# Antibody mutations against a SUI1 family protein

The target is a translation initiation factor SUI1 family protein from Chloroflexota: MSNNKTVWSSEEGDLRKKQSASHTKSLPPQQQTIYLHRETSGRNGTPVSLVKNLVLSAEDMKALAKKLKQQCGTGGTIKDGVIEIQGEHRQKIAEILMKLGYKVKIAGG

The starting antibody Fv, with heavy (HC) and light (LC) chains each numbered sequentially, is: VH: QVQLVQSGAEVKKPGASVKVSCKAFGYTFTGYDIHWVRQAPGQGLEWVGWINPNSGVINYAQKFQGRVTMTRDTSISTAYMELSRLRSDDTAVYYCARDAKQLTAFEIWGQGTMVTVSS VL: DIQMTQSPSSVSASVGDRVTIACRASESVLSIVNWYQQRPGKAPQLLIYAASKLQSGVPSRFSGSGSGTDFTLTINSLQPEDFATYYCQQSWLEPWTFGGGTKLEIK

Folding the sequences together gives this model.
């Protein structure tokens, strides 16, 4: 599986991005650095915890998202390779990821 | 063997910008985040931000948001930090540092670049 | 932001002495604390990471301990090259903050 060419199609967008996501092999946790960010949604300022910079297959990303949702006791989704967990859970997510062997950076804010 | 080599000292007037370079030797440049840390004369250490050289992803300390830009050129294994709208309290030695692989720790440091801001 | 408070701010000791430097975090940083040595006119150097793990090439007379909020750096059998300023630093939550430093002077 190779992403050795970058191709742009006006009808289907960046084919390299699409093909790369489809063929991504998971790196071992010890070979990845995960960035945890906070955003707010809606005018109520409801926090969302973002899990960024994952290099995981689609299957492994889904499994990780499920684990994080279960352990945080909340909902979440995957959008554009980012796991979104409802609520302010960055420190708890960091502890979970570190136990799994990931390097983690918790952004301020 | 593994080292970070920074550009030379700079003297700037208030309101100007400075761009400090940090060239990596002896390791795979894209494999480790690069941090920037500064130290005012006679003072302690202050983290400025980091860049992932592979993806270009950055994160800045809130204090510097809007004035700092971190970039890199992977073809020459070099990271850059540009600080704009300089003021006298930006006078400091600016260090680049390579992150450790397993957790955030500043494992390898450049020699530092003195930036003096004076009228 | 997590404040890191070092004590003492300075210490004077003789070659061969044992020196202990304390660092306290304003909230838990688990064990995600690093220690750096900075000699006059030089860049800092990593000594200890993850509270207690010795960086490669660092002499075994250096050791670190602690978890949560209270951390220590210990230098056994102080050597003349150990005259420097020592910084703790938390890397748990951005901004990654440093202690104010402890200047170690050799008598």
């Amino acid at each position: 599986m190779s992403n050795n060419k970058t191709v742009w199609s006006s009808e289907e967008g960046d084919l390299r991005k699409k093909q790369s996501a489809s063929h991504t092999k998971s790196l071992p946790p010890q070979q990845q650095t995960i960035y945890l960010h906070r955003e707010t949604s809606g005018r109520n300022g409801t926090p969302v915890s973002l899990v960024k910079n994952l290099v995981l297959s689609a299957e492994d990303m889904k499994a990780l998202a499920k684990k994080l949702k279960q352990q945080c006791g909340t909902g979440g989704t995957i959008k554009d390779g980012v796991i979104e967990i409802q609520g302010e859970h960055r420190q708890k997510i960091a502890e979970i990821l570190m136990k799994l062997g990931y390097k983690v950076k918790i952004a301020g804010g | 063997q593994v080292q970070l080599v920074q550009s030379g000292a700079e003297v700037k007037k208030p309101g100007a910008s400075v761009k400090v370079s940090c060239k990596a030797f002896g390791y795979t440049f894209t494999g480790y985040d690069i941090h920037w840390v500064r130290q005012a004369p006679g003072q302690g250490l202050e983290w400025v931000g980091w860049i992932n050289p592979n993806s270009g992803v950055i994160n800045y300390a809130q204090k510097f948001q809007g004035r700092v830009t971190m970039t890199r050129d992977t073809s020459i294994s070099t990271a850059y930090m540009e600080l704009s709208r300089l003021r006298s309290d930006d006078t400091a030695v600016y260090y680049c540092a390579r992150d450790a692989k397993q957790l955030t720790a500043f494992e390898i440091w450049g020699q530092g670049t003195m930036v003096t801001v004076s009228s | 932001d997590i404040q890191m408070t070092q004590s003492p701010s300075s210490v004077s000791a003789s070659v061969g002495d044992r020196v202990t430097i304390a660092c306290r975090a304003s909230e838990s940083v688990l064990s995600i604390v690093n220690w750096y040595q900075q000699r006059p006119g030089k860049a800092p150097q990593l000594l200890i990471y993850a509270a207690s793990k010795l960086q490669s090439g660092v002499p075994s007379r250096f050791s670190g301990s602690g978890s949560g909020t209270d951390f220590t750096l210990t230098i056994n059998s102080l050597q003349p090259e150990d005259f420097a300023t020592y910084y703790c630093q938390q890397s748990w939550l951005e901004p990654w903050t440093f202690g104010g430093g402890t200047k170690l002077e050799i008598k």

Every structure and binding outcome here is predicted from a model of the interface, and none is measured.

## LC CDR1 and HC CDR3

LC Ile32 rests against target Met98. What does LC p.Ile32Arg do to the starting design, our first baseline?

The mutant is predicted to bind far more weakly, so Ile32 stays. No reliable pose emerges from which to read new contacts. A long, charged arginine is probably a poor partner for the nonpolar methionine that isoleucine covers.

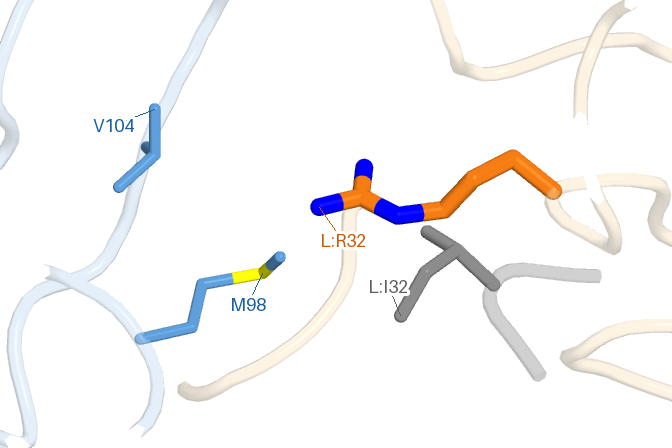
LC p.Ile32Arg near target Met98 and Val104, with the old side chain gray, the new one orange and target residues blue. Throughout, dashed lines are the polar contacts of just the one model drawn; the text follows the consensus of the predictions, so the two can differ.

HC Leu103 only grazes target Lys103. How does HC p.Leu103Tyr fare?

It scores far below the baseline and is dropped. The complex cannot be modeled with confidence, leaving the cause uncertain. One possibility is that a rigid aromatic ring does not fit where leucine does, since a lightly contacting residue need not have room to spare.

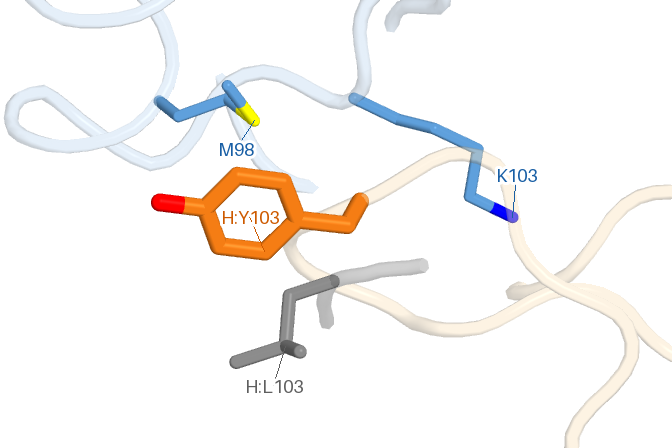
HC p.Leu103Tyr with target Met98 and Lys103.

HC Asp99 forms salt bridges with Lys103 and Lys105 on a target strand. What follows from HC p.Asp99Glu, which keeps the charge and adds a methylene?

This mutation is predicted to boost binding greatly, and it joins the baseline. Glu99 keeps both salt bridges and also lies against both lysines. The pose shifts, and the HC Lys101 backbone gains a hydrogen bond to target Lys103, while hydrogen bonds from HC Asp33 to target Tyr35 and from HC His35 to target Lys105 disappear. The longer acid likely reaches the lysines well enough to outweigh those losses.

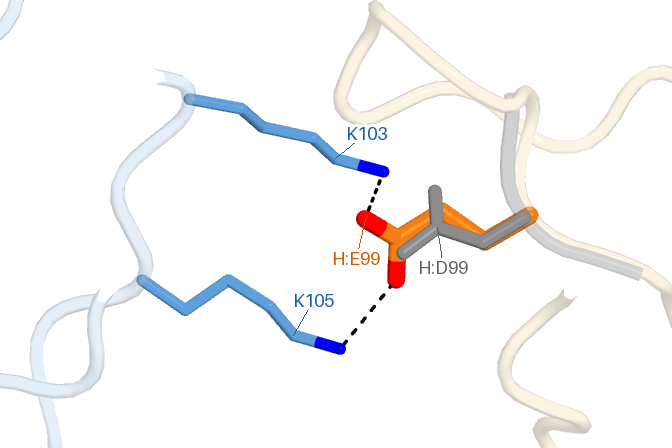
HC p.Asp99Glu with target Lys103 and Lys105.

Next door, HC Ala100 hydrogen-bonds to target Lys103 through its backbone. What is the effect of another acid, HC p.Ala100Glu?

It is expected to hurt badly, and Ala100 is retained. The mutant has no dependable pose, so contacts cannot explain the loss. A larger, charged side chain may disturb the loop or repel HC Glu99, despite the lysines nearby.

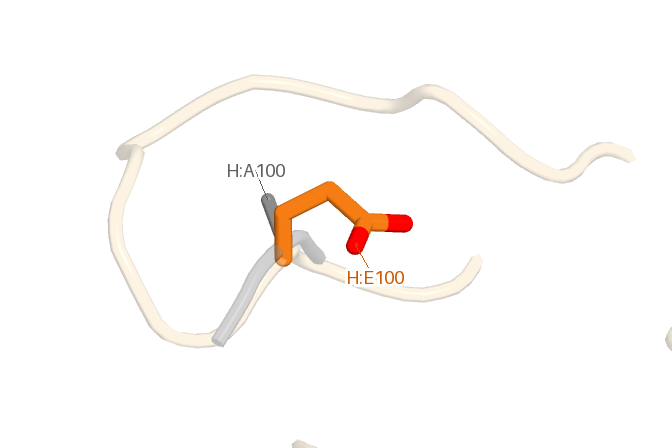
HC p.Ala100Glu, with the mutant overlaid on the baseline pose.

## LC CDR3 and CDR1 along the target helix

LC Trp92 hydrogen-bonds to target Gln91 and lies across helix residues Gln91, Ala94, Glu95 and Met98, as well as strand residue Ile106. What happens with LC p.Trp92Ser?

Predicted binding is sharply diminished, and the baseline stands. The model cannot place this antibody on the target with any certainty. Serine is presumably much too small to cover the surface that the indole ring spans.

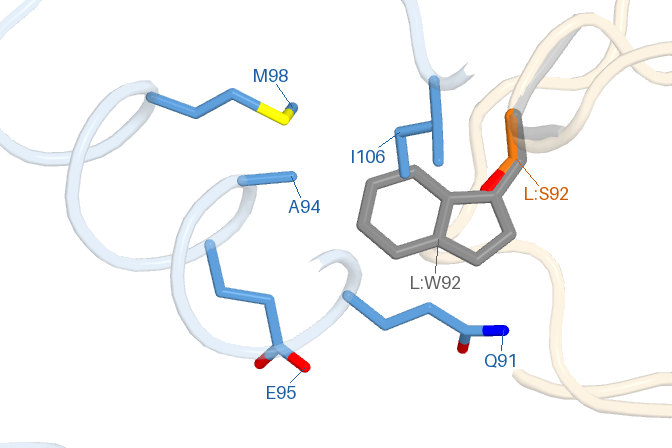
LC p.Trp92Ser overlaid on the baseline pose, with target Gln91, Ala94, Glu95, Met98 and Ile106.

How does LC p.Trp92Asn compare, putting an amide in place of the ring that bonds to target Gln91 and covers the helix?

It too scores far below the baseline and is set aside. In a shifted pose, Asn92 keeps the hydrogen bond to Gln91 but none of the packing. This suggests that the covered surface matters more here than the polar link.

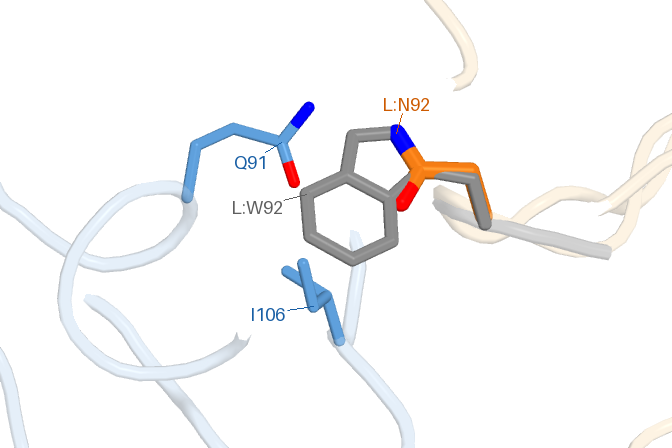
LC p.Trp92Asn with target Gln91 and Ile106, the baseline overlaid on the mutant pose.

LC Leu30 sits against Glu95 of the target helix. What does LC p.Leu30Met change?

The mutant scores about level with the baseline, which keeps Leu30. Although the pose moves, Met30 leans on the same glutamate. Exchanging one nonpolar side chain for another apparently offers this charged neighbor nothing new.

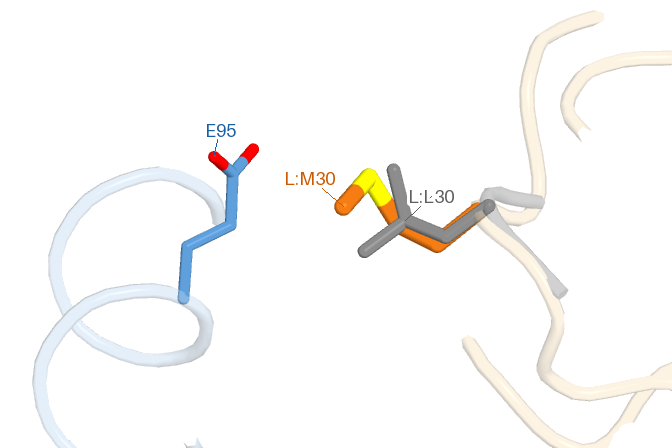
LC p.Leu30Met beside target Glu95.

LC Trp92 spans the target from Gln91 and Met98 to Ile106. Where does the smaller but still hydrophobic LC p.Trp92Leu land?

It is predicted to bind more weakly and is not kept, though the penalty is milder than with serine or asparagine. Leu92 touches Gln91 and Ile106 but loses Ala94, Glu95, Met98 and the hydrogen bond. The shifted pose adds a bond from the LC Ser28 backbone to target Gln91. Partial hydrophobic coverage seems to preserve only part of what tryptophan supplies.

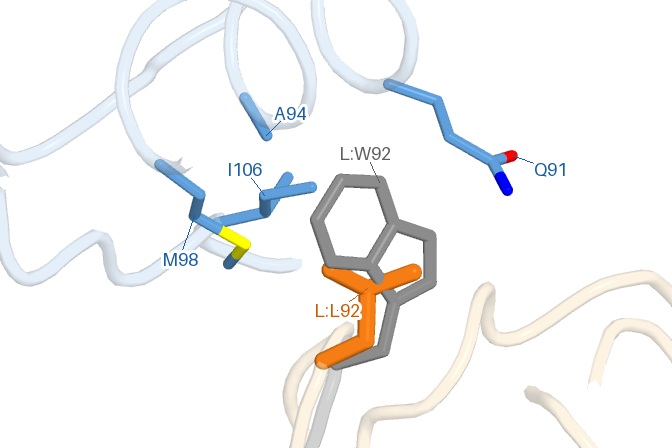
LC p.Trp92Leu with target Gln91, Ala94, Met98 and Ile106, the baseline overlaid on the mutant pose.

## LC CDR3 around target Ile106

LC Leu93 makes a nonpolar contact with target Ile106. Is LC p.Leu93His expected to help, hurt or make no difference?

It is expected to hurt, so the baseline is unchanged. His93 still meets Ile106 in an altered pose, and the contacts alone do not explain the drop. A flat, polar imidazole may simply match isoleucine less well than an aliphatic chain does.

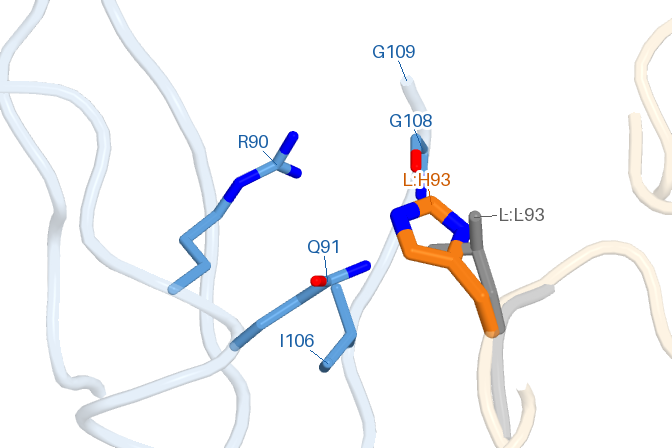
LC p.Leu93His near target Arg90, Gln91, Ile106 and Gly108, the baseline overlaid on the mutant pose.

At the same contact with target Ile106, what comes of swapping leucine for its isomer, LC p.Leu93Ile?

The mutant is predicted to bind more tightly and becomes the baseline, now carrying HC Glu99 and LC Ile93. The pose adjusts, and Ile93 touches target Gln91 as well as Ile106. Branching closer to the backbone probably fits this spot better while keeping it nonpolar.

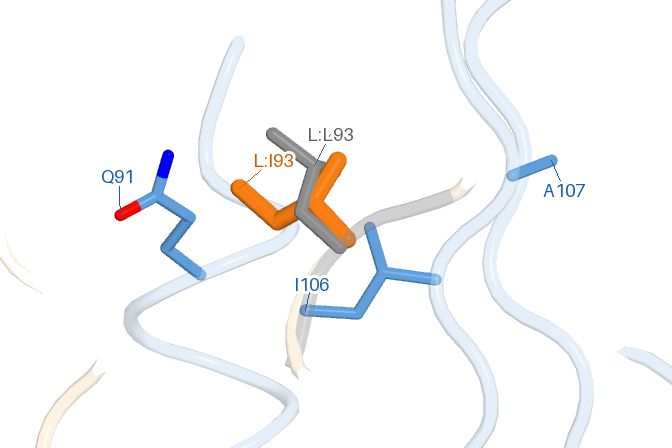
LC p.Leu93Ile with target Gln91, Ile106 and Ala107.

In this baseline, LC Trp92 still covers target Gln91, Ala94, Glu95, Met98 and Ile106. How does LC p.Trp92Tyr score?

Predicted binding is essentially unchanged, and Trp92 remains. Tyr92 gives up Ala94 and Glu95 but holds Gln91, Met98 and Ile106. An aromatic side chain long enough to reach these residues appears sufficient.

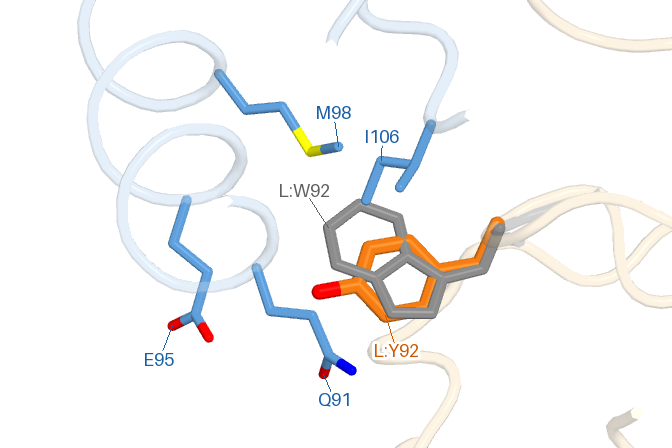
LC p.Trp92Tyr with target Gln91, Glu95, Met98 and Ile106, the baseline overlaid on the mutant pose.

What about LC p.Trp92Phe, which sets a plain phenyl ring where tryptophan bridges the target helix and Ile106?

This mutation is predicted to diminish binding and is left out. The pose shifts, and Phe92 contacts only target Gln91 and Ile106, as leucine does. Of the residues tried here, only tryptophan and tyrosine are seen to reach target Met98, which points to that contact as a likely distinction.

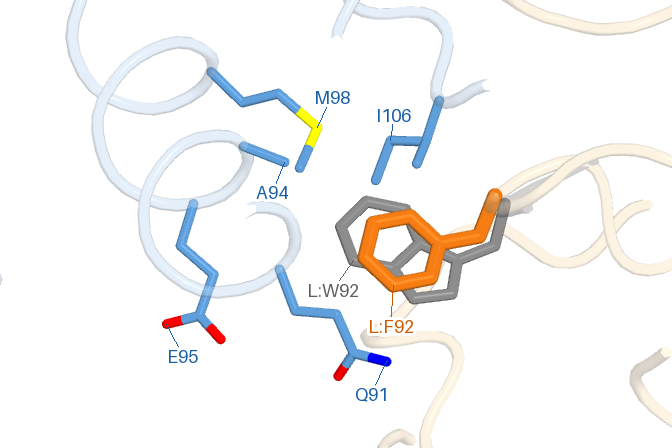
LC p.Trp92Phe with target Gln91, Ala94, Glu95, Met98 and Ile106.

LC Glu94 makes backbone-to-backbone hydrogen bonds with target Ile106 and Gly108, and nestles against Ile106 and Ala107. What does LC p.Glu94Ile do?

It scores below the baseline, so Glu94 stays. Ile94 touches Ala107 and Gly108, but the backbone bonds vanish as the pose moves, and LC Ile93 loses target Ile106. HC Asp33 gains a hydrogen bond and packing with target Tyr35, and HC Trp50 meets target Ala107, without making up the difference. Branching near the backbone may disrupt the pairing, and losing the carboxylate may also carry a cost.

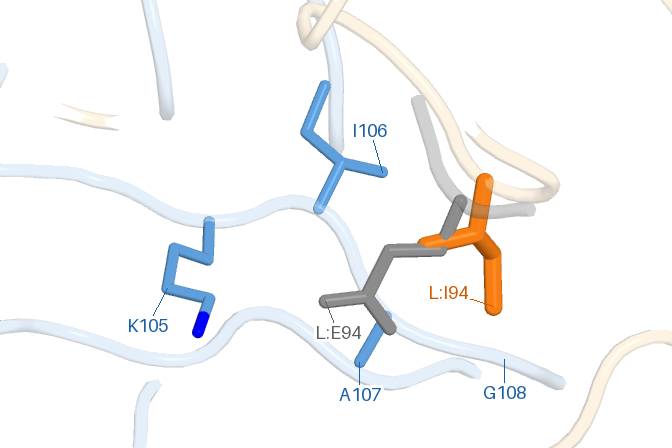
LC p.Glu94Ile with target Lys105, Ile106, Ala107 and Gly108.

Leucine branches farther out. How does LC p.Glu94Leu fare where glutamate pairs with target Ile106 and Gly108?

Again the mutant is predicted to bind more weakly, and it is discarded. Leu94 preserves both backbone bonds and the contacts with Ile106 and Ala107, so these do not account for the result. Since both nonpolar replacements fall short, glutamate's charge or polarity probably matters, perhaps because this target strand carries lysines.

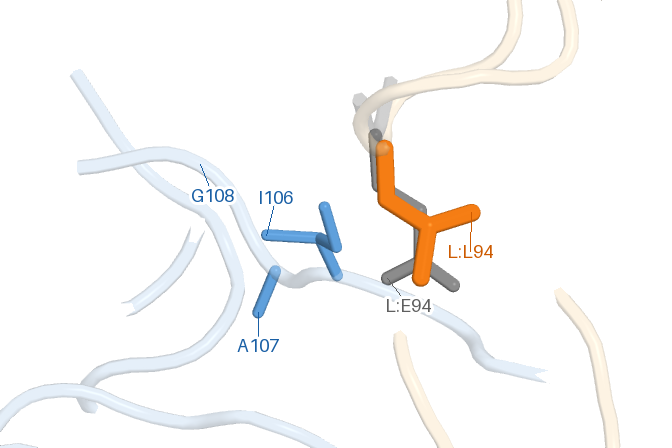
LC p.Glu94Leu with target Ile106, Ala107 and Gly108, the baseline overlaid on the mutant pose.

## HC CDR3 at the strand and LC CDR1 at the helix

HC Thr104 lightly brushes target Lys103, Val104 and Lys105. What happens when HC p.Thr104Gly removes its side chain?

The change is expected to hurt, and Thr104 is kept. Gly104 has no lasting contact with the target, the pose shifts, and the HC Leu103 backbone loses its hydrogen bond to target Lys103. Threonine may help shape the loop for its neighbors, a role that flexible glycine would fill poorly.

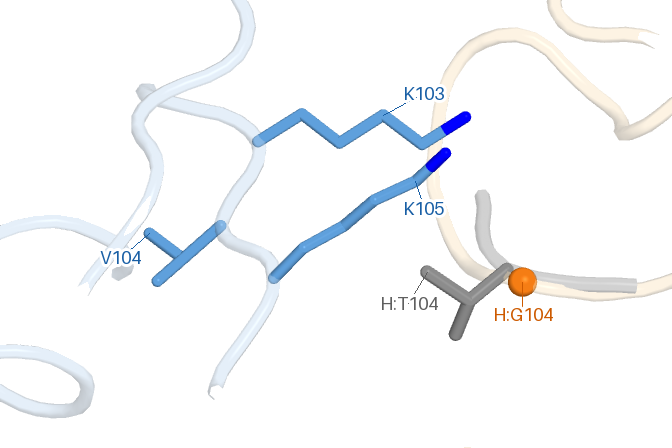
HC p.Thr104Gly with target Lys103, Val104 and Lys105.

LC Leu30 still leans on target Glu95. What is the effect of LC p.Leu30Ser?

The mutant scores above the baseline and replaces it. Ser30 hydrogen-bonds to Glu95, and LC Trp92 regains a hydrogen bond to target Gln91. A hydroxyl likely suits the carboxylate better than leucine or methionine, neither of which has a side chain able to donate such a bond.

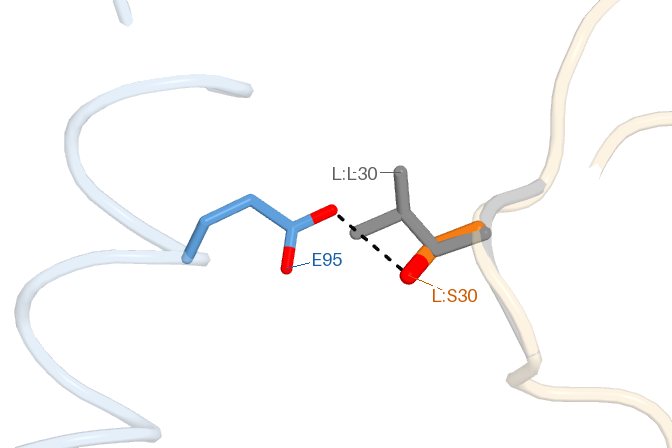
LC p.Leu30Ser beside target Glu95, the previous baseline overlaid on the mutant pose.

## The whole interface

The best design carries HC p.Asp99Glu, LC p.Leu93Ile and LC p.Leu30Ser. Its interface is modeled with confidence, and it is predicted to bind far more tightly than the start.

Its sequence is: VH: QVQLVQSGAEVKKPGASVKVSCKAFGYTFTGYDIHWVRQAPGQGLEWVGWINPNSGVINYAQKFQGRVTMTRDTSISTAYMELSRLRSDDTAVYYCAREAKQLTAFEIWGQGTMVTVSS VL: DIQMTQSPSSVSASVGDRVTIACRASESVSSIVNWYQQRPGKAPQLLIYAASKLQSGVPSRFSGSGSGTDFTLTINSLQPEDFATYYCQQSWIEPWTFGGGTKLEIK

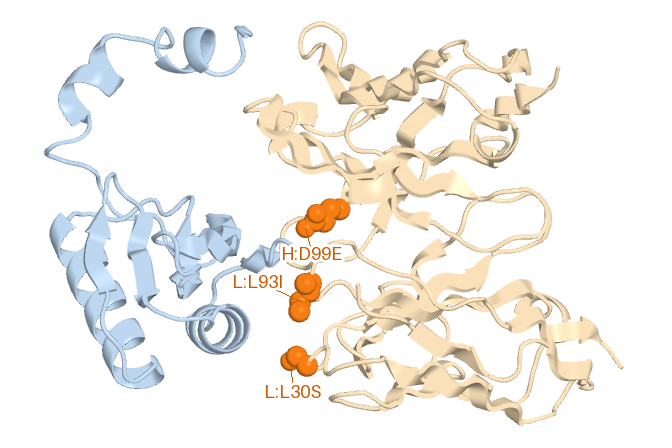
The final complex, with the target pale blue, the antibody pale orange and side chains that differ from the start as orange spheres.

At target Lys103 and Lys105, the predictions favor well-placed acids: glutamate at HC 99 reaches both, while HC Asp33 pairs with Lys105. HC Trp50 and LC Trp96, neither varied here, also lie against Lys105. The HC CDR3 backbone bonds to Lys103, and the predictions favor keeping its Ala100, Leu103 and Thr104 over an added acid, an aromatic ring and glycine, respectively.

Across the target helix and Ile106, they favor tryptophan or tyrosine at LC 92, isoleucine at LC 93, isoleucine at LC 32 against Met98, and a small hydrogen-bond donor at LC 30 facing Glu95. Glutamate is preferred at LC 94, where the two backbones pair. The light-chain choices to avoid, on these predictions, are arginine at 32, side chains shorter than tyrosine at 92, histidine at 93 and branched nonpolar residues at 94.